# Designing a minibinder for the antitoxin VapB46

How do you grip a site made of short helices and a long, acidic loop dotted with prolines and leucines? VapB46 from Mycobacterium tuberculosis poses that problem, with greasy side chains to cover and backbone groups to hydrogen-bond. The structures and binding effects below may be plausible, but all are computed, not measured.

Target: MTPTACATVSTMTSVGVRALRQRASELLRRVEAGETIEITDRGRPVALLSPLPQGGPYEQLLASGEIERATLDVVDLPEPLDLDAGVELPSVTLARLREHER

Starting binder: MKIKLEFQDGSIEDLFDGPISEEEFFDILKEPIEALRATGKSLEANGYVVSRIQAQFDKDGNLWLTRLVSRRDENGKLVIVGVLRLKLIIEEEQ

Folding the sequences together gives this model.
């Protein structure tokens, strides 16, 4: 009886460049599962494979400061503001931004 | 995945159609965010007070980007007079 299967799990795995080339798909699946893997070249650490940042795009925008959480639920929002003369419409801005993509 | 942008007048633009990563989703949001920034600056030049860009998902999974728009009354009190709204309609692939 050996309770050893879990004893092979380390807190951070280190692999060389050759092992990375041979086991890329396996290593990437482990990274997708949350593992950070150190890449060595001739015994010297040169890179990390790590999971993408936590949280979806919404949480990342909150963290950046570009947006904040809404203070009113959708059903409680006021009517859309009439955008009369002198105010640039968002659709006009979008069209202008896309002009530079031609 | 297909993402459309609905403006508050009901008009719709296609933003994206294809496989999507988290990083690509950030890139798709840049134009709507800049559009709300530009309209907000225009409103401020016209005497409005505009909130930060606010975001929430509705029950159907669409992303609402909003700015509350206020004006000061004769006593200096802020009164909300409307909202700027862009809606990202997010459609899952089969």
């Amino acid at each position: 009886m050996t309770p050893t299967a879990c004893a092979t799990v380390s807190t951070m795995t280190s692999v060389g460049v050759r092992a990375l080339r041979q086991r890329a798909s396996e290593l990437l699946r482990r990274v997708e599962a949350g593992e950070t893997i150190e890449i060595t070249d001739r015994g010297r650490p040169v890179a990390l494979l790590s999971p993408l940042p936590q949280g979806g795009p919404y949480e990342q925008l909150l963290a950046s400061g570009e947006i904040e959480r809404a203070t009113l639920d959708v059903v409680d929002l006021p009517e859309p503001l009439d955008l009369d003369a002198g105010v640039e419409l968002p659709s006009v801005t979008l069209a202008r931004l896309r002009e530079h993509e031609r | 995945m297909k993402i459309k942008l609905e403006f508050q007048d009901g008009s719709i633009e296609d933003l994206f159609d294809g496989p999507i990563s988290e990083e690509e989703f950030f890139d798709i949001l840049k134009e709507p965010i800049e559009a709300l920034r530009a309209t907000g600056k225009s409103l401020e030049a016209n005497g409005y007070v505009v909130s930060r860009i606010q975001a929430q998902f509705d029950k159907d999974g669409n992303l609402w980007l909003t700015r509350l728009v206020s004006r000061r009354d004769e006593n200096g009190k802020l009164v909300i007079v409307g909202v700027l709204r862009l809606k990202l309609i997010i459609e899952e692939e089969q």

The 94-residue binder lays its helix against the target's P57–L61 and P90–R98 helices, while its strands pair with the intervening chain. Each design is compared with its parent, the best design so far, and changes carry forward only where stated.

## The binder helix and strand edge

Design 1, F26->R, is predicted to be tolerated, with no real gain. In the binder helix, phenylalanine covers target P57, Q60 and L61. Arginine leaves P57 but still touches L61 and hydrogen-bonds to Q60, apparently an even trade.

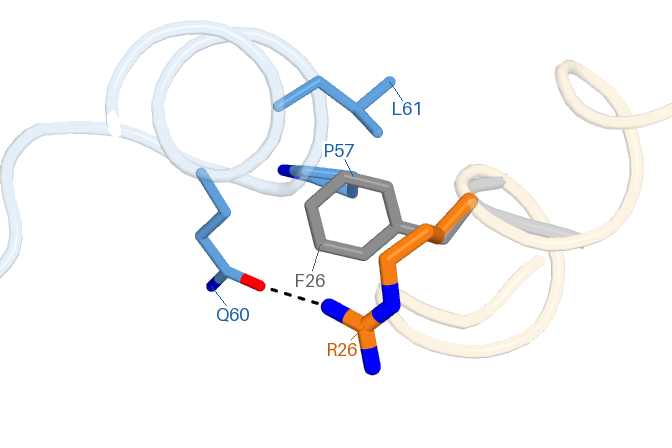
F26->R, with the old side chain gray, the new one orange, and target P57, Q60 and L61 blue. Each close-up shows one of several predicted models, with close polar atoms joined by dashes; the description keeps to bonds found in a majority of the models.

Design 2, T39->K, is a poorer predicted binder. This helix threonine rests on target P90 and hydrogen-bonds to the E88 backbone. Lysine cannot be placed reliably, so poor fit of its long, charged chain is only a guess.

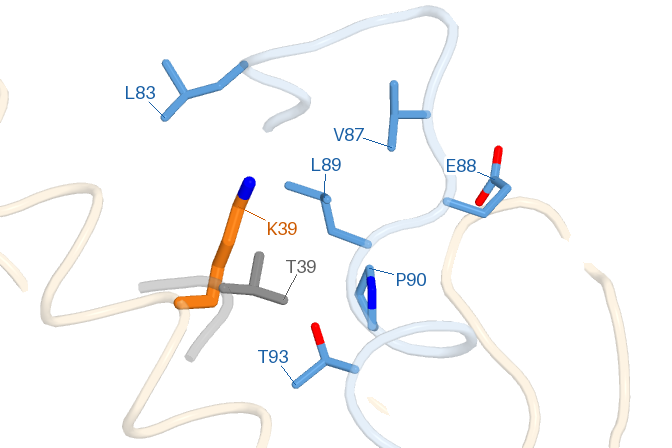
T39->K beside target L83, E88 and P90.

Design 3, F26->R/V83->N, is neither favored nor disfavored by the calculation. R26 now forms a salt bridge with target E66. On strand 5, asparagine keeps valine's contact with target P78 and its backbone pairing with E79 and L81, bonds that need no particular side chain.

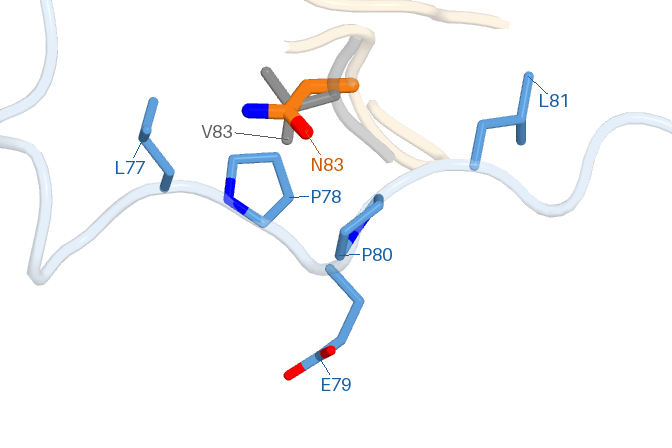
V83->N beside target P78, E79 and L81.

Design 4, D9->K/F26->R, is about as good a predicted binder as the parent. Loop residue 9, previously without a steady partner, reaches target D82, L89 and S91, while R26 bonds to target Q60. Losses elsewhere, including binder A38's contact with target T93, may cancel the gains.

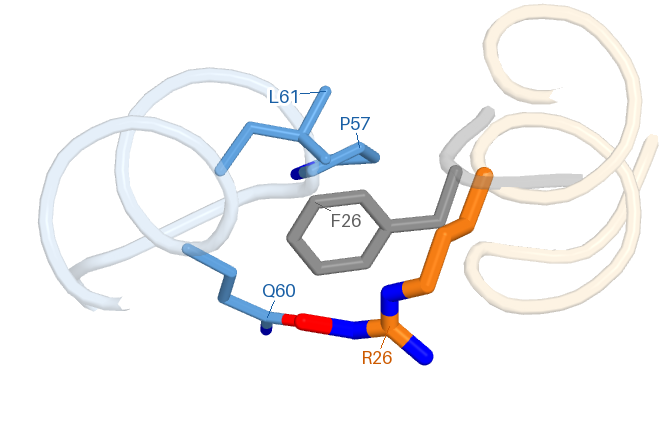
F26->R near target P57, Q60 and L61.

Design 5, K4->R/V83->N, is slightly disfavored by the calculation. Position 4, on strand 1, has no lasting target contact either way, and N83 preserves the pairing. The local contacts do not explain the dip.

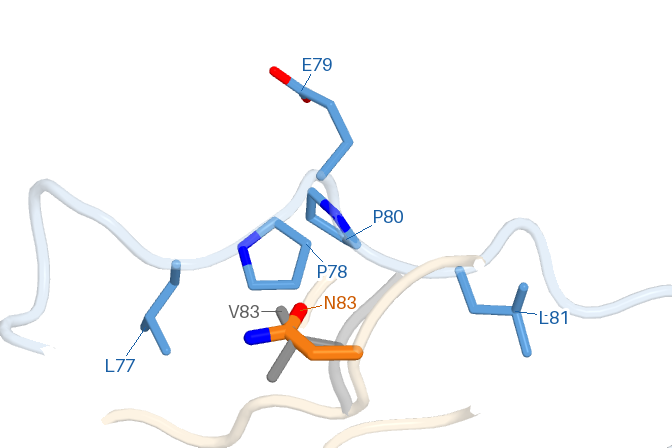
V83->N along target L77–L81.

In design 6, E22->D/V83->N is predicted to be neutral. Shortening the helix glutamate exchanges a hydrogen bond to target Q60 for contact with P57, and strand 5 again stays paired.

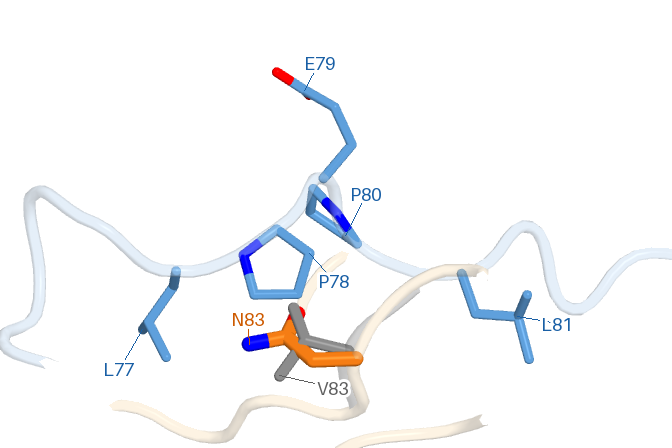
V83->N near target L77–L81, with the old binder overlaid on the new pose.

## Around the target's proline-rich stretch

Design 7, V69->L, is predicted to be tolerated without benefit. Both side chains reach from strand 4 to target L81, so the extra carbon finds no new partner.

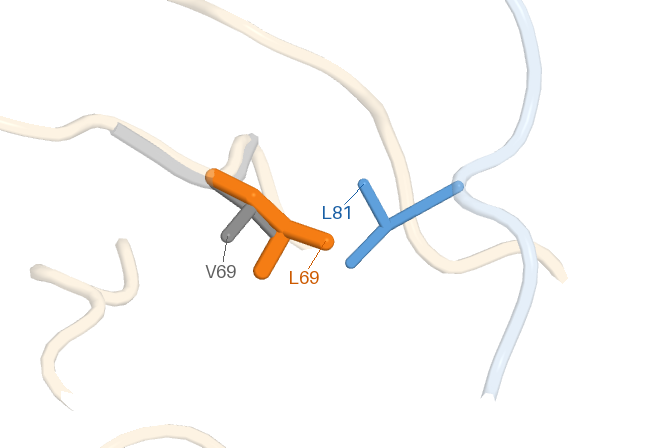
V69->L against target L81, with the old binder superimposed on the new pose.

Design 8, F26->R/V83->D, is predicted neither to stabilize nor to destabilize the complex. R26 touches target P57 and L61 and pairs with E66. Even aspartate maintains position 83's backbone bonds to this acidic loop, suggesting that the main chain does the work.

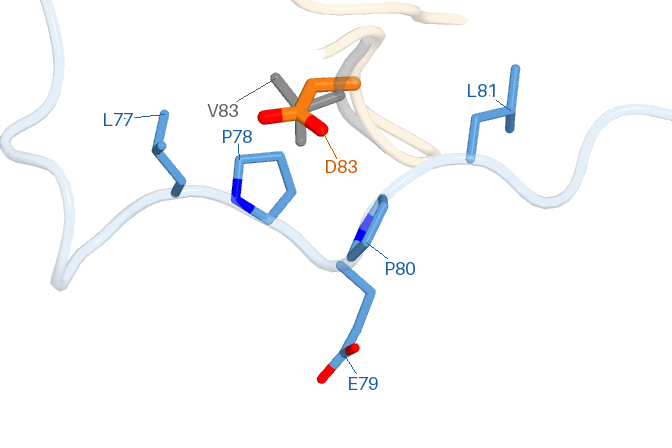
V83->D beside target P78, E79 and L81.

In design 9, F7->Y/Q8->V is predicted to be damaging. Strand 1's phenylalanine contacts target P90, S91 and L94, but tyrosine retains only S91, perhaps because its hydroxyl suits the greasy patch poorly. In the adjoining loop, valine still touches target P80 but cannot make glutamine's hydrogen bond to the L81 backbone. Either loss could be responsible.

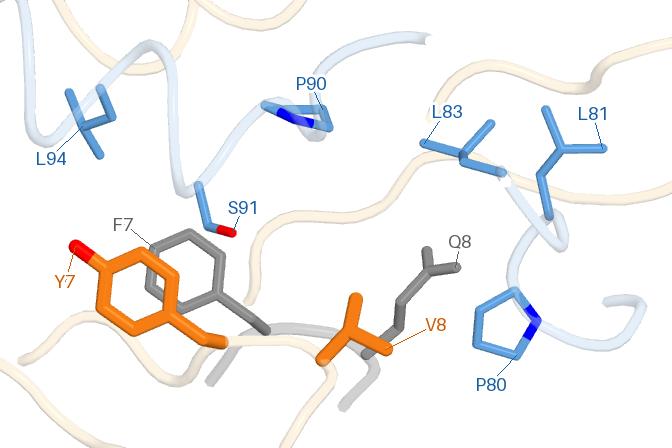
F7->Y/Q8->V among target P80, L81, P90, S91 and L94.

The calculation disfavors design 10, E13->I/S42->H/V83->T. Isoleucine on strand 2 keeps target L94 but gives up the salt bridge to R98. In the helix, histidine stays against target V87 without serine's bonds to the G86 and E88 backbone. T83 adds bonds to the backbone of target P78 and E79, which apparently do not compensate.

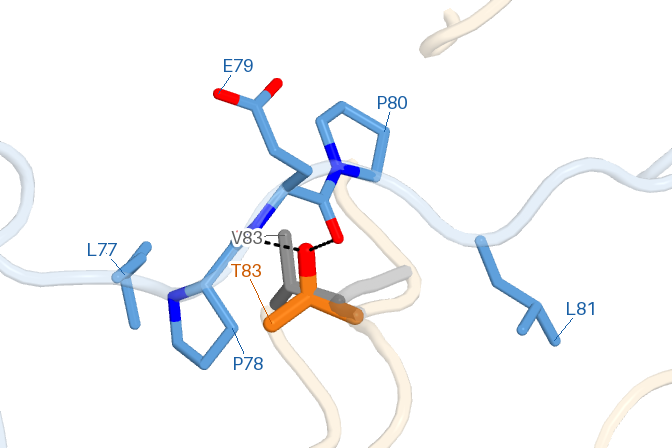
V83->T beside target L77, P78 and E79.

Design 11, T39->V/R52->K/V83->T, is predicted to destabilize the complex. Valine mimics threonine's shape against target P90 but lacks the hydroxyl for the E88 backbone. Loop residue K52 loses arginine's salt bridge to target E68 and its bond to the G65 backbone. T83 gains backbone bonds as before, and no single change can be blamed.

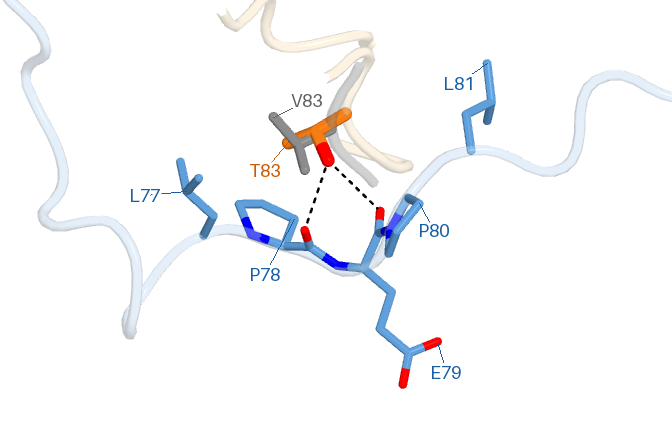
V83->T along target L77–L81.

## The target's P57 helix and following loop

Design 12, F26->N/A55->V/V83->R, is a poorer predicted binder. N26 retains only target P57, although R83 broadens its contacts to target L77 and P80. On strand 3, V55 loses alanine's backbone bonds to target Y58 and A70. A branched side chain may crowd that pairing, but its effect is not isolated.

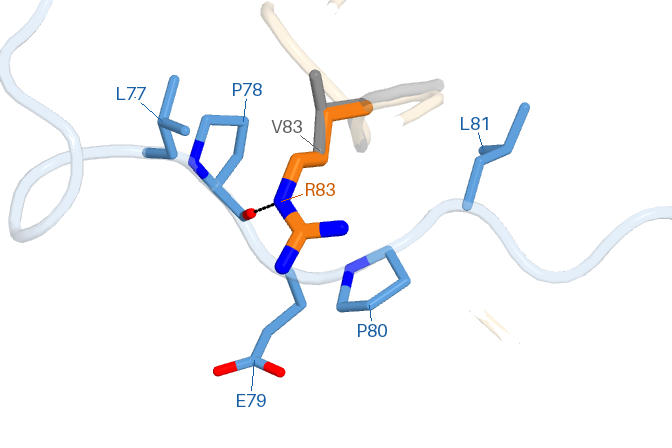
V83->R beside target L77, P78 and P80.

Design 13, E22->D/F26->R, is a slightly better predicted binder and becomes the parent. D22 trades target Q60 for P57, while R26 leaves P57 and takes over the Q60 hydrogen bond. Both changes appear in earlier neutral designs, so this exchange of roles may explain the small gain.

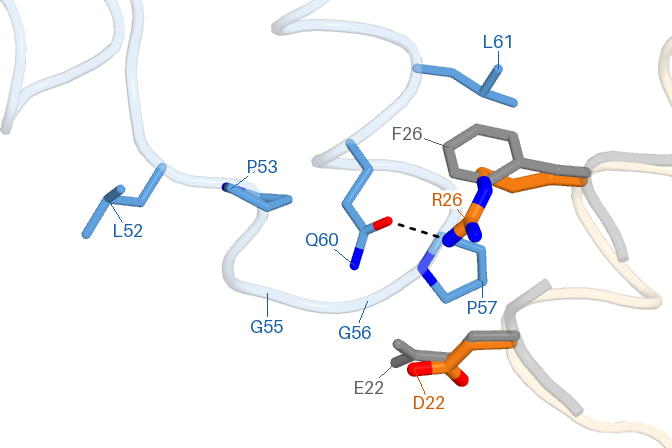
E22->D/F26->R near target P57, Q60 and L61.

Design 14, A55->E/W64->I/G82->L, is predicted to be severely damaging. None of the new residues has a dependable modelled position. In the parent, A55 sits against target I67, W64 on strand 4 covers target V74 and L77, and G82 on strand 5 grazes target P78, E79 and L81. Enlarging the small residues while removing a broad ring plausibly spoils the fit.

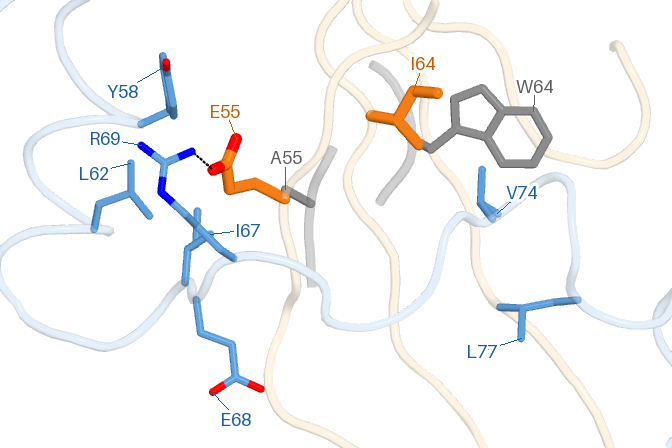
A55->E/W64->I among target Y58, I67, V74 and L77.

## The target's L94 helix

In design 15, E31->L is predicted to be advantageous, and it is carried forward. This helix glutamate lies against target L94 and L97 and forms a salt bridge with R98. Leucine keeps the nonpolar contacts and drops the bridge, suggesting that matching the greasy surface is worth more here than pairing charges. Nearby, binder I33 picks up target L61 and I67.

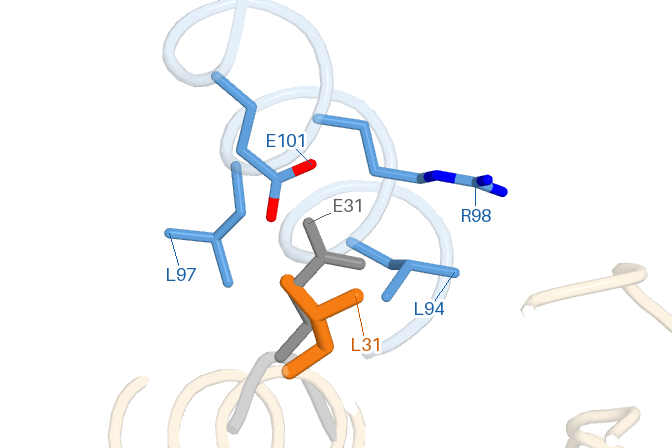
E31->L facing target L94, L97 and R98.

Design 16, A35->I/N46->Q/G47->N, is predicted to stabilize the complex and becomes the parent. A helical turn beyond L31, isoleucine extends alanine's coverage of target P90 and T93 to L94. Residue 46 only brushes the target around G86 before and after, and loop residue 47 has no steady partner. I35 is therefore the likeliest contributor, though it is never tested alone.

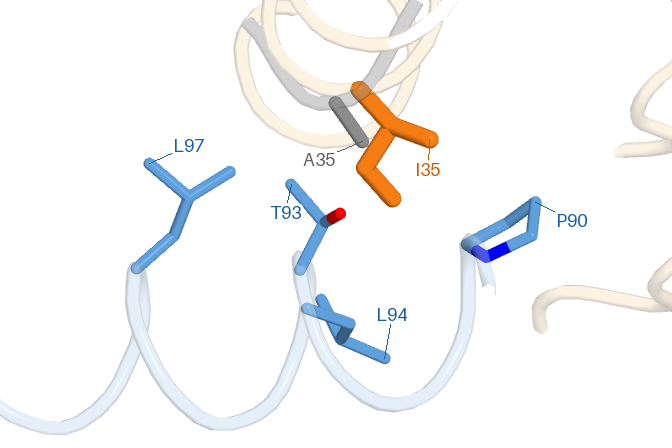
A35->I facing target P90, T93 and L94.

## The target's A70–V74 loop

Design 17, Q56->W/R85->F, is strongly disfavored by the calculation. Glutamine on strand 3 hydrogen-bonds to the backbone of target L72 and V74. Tryptophan still touches target A70 and V74 but loses those bonds and the D73 contact. On strand 5, F85 settles against target P80, which arginine only skims. Added aromatic surface seems a poor substitute for the amide's bonds, although either change could contribute.

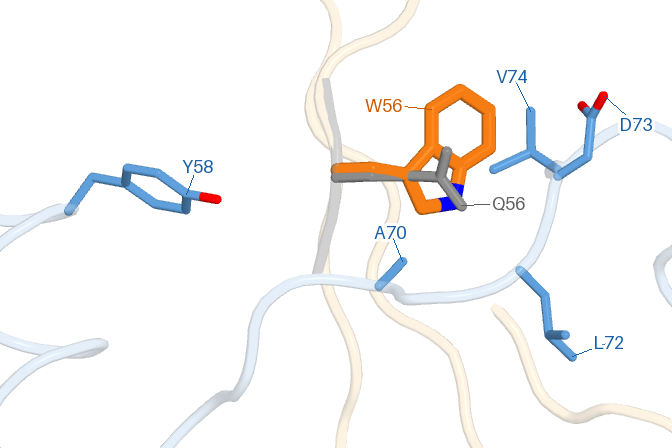
Q56->W beside target A70, L72, D73 and V74.

## The whole interface

The best is design 16, carrying E22->D/F26->R/E31->L/A35->I/N46->Q/G47->N. It is a far better predicted binder than the start, with moderate confidence in the modelled interface.

Final binder: MKIKLEFQDGSIEDLFDGPISDEEFRDILKLPIEILRATGKSLEAQNYVVSRIQAQFDKDGNLWLTRLVSRRDENGKLVIVGVLRLKLIIEEEQ

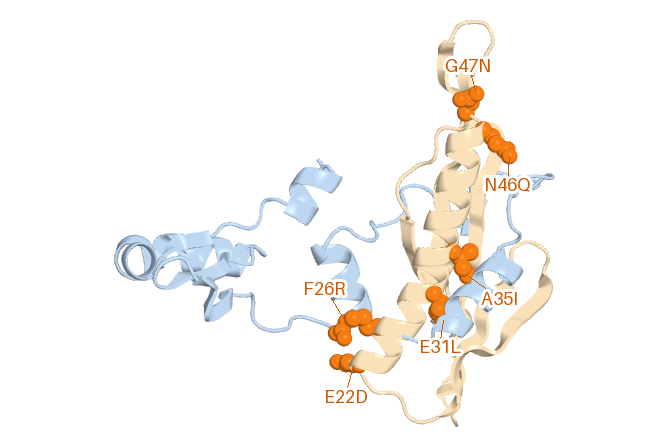
The final complex, with the target pale blue, the binder pale orange and changed side chains as orange spheres.

The predictions favor nonpolar side chains against the target's P90, L94 and L97 patch: leucine at binder position 31, probably isoleucine at 35, and the original F7. Binder W64 covers target V74 and L77, and D22 with R26 offers a small benefit around target P57 and Q60.

Along the target's loop, they favor preserving backbone pairing through binder I53, A55 and V83, supported by the polar side chains of Q8, R52 and Q56. Position 83 accepts asparagine or aspartate, whereas 55 probably needs to stay small. Avoid lysine at 39 and, on the weaker evidence of combined changes, avoid replacing side chains that hydrogen-bond to the target's backbone with ones that merely touch it.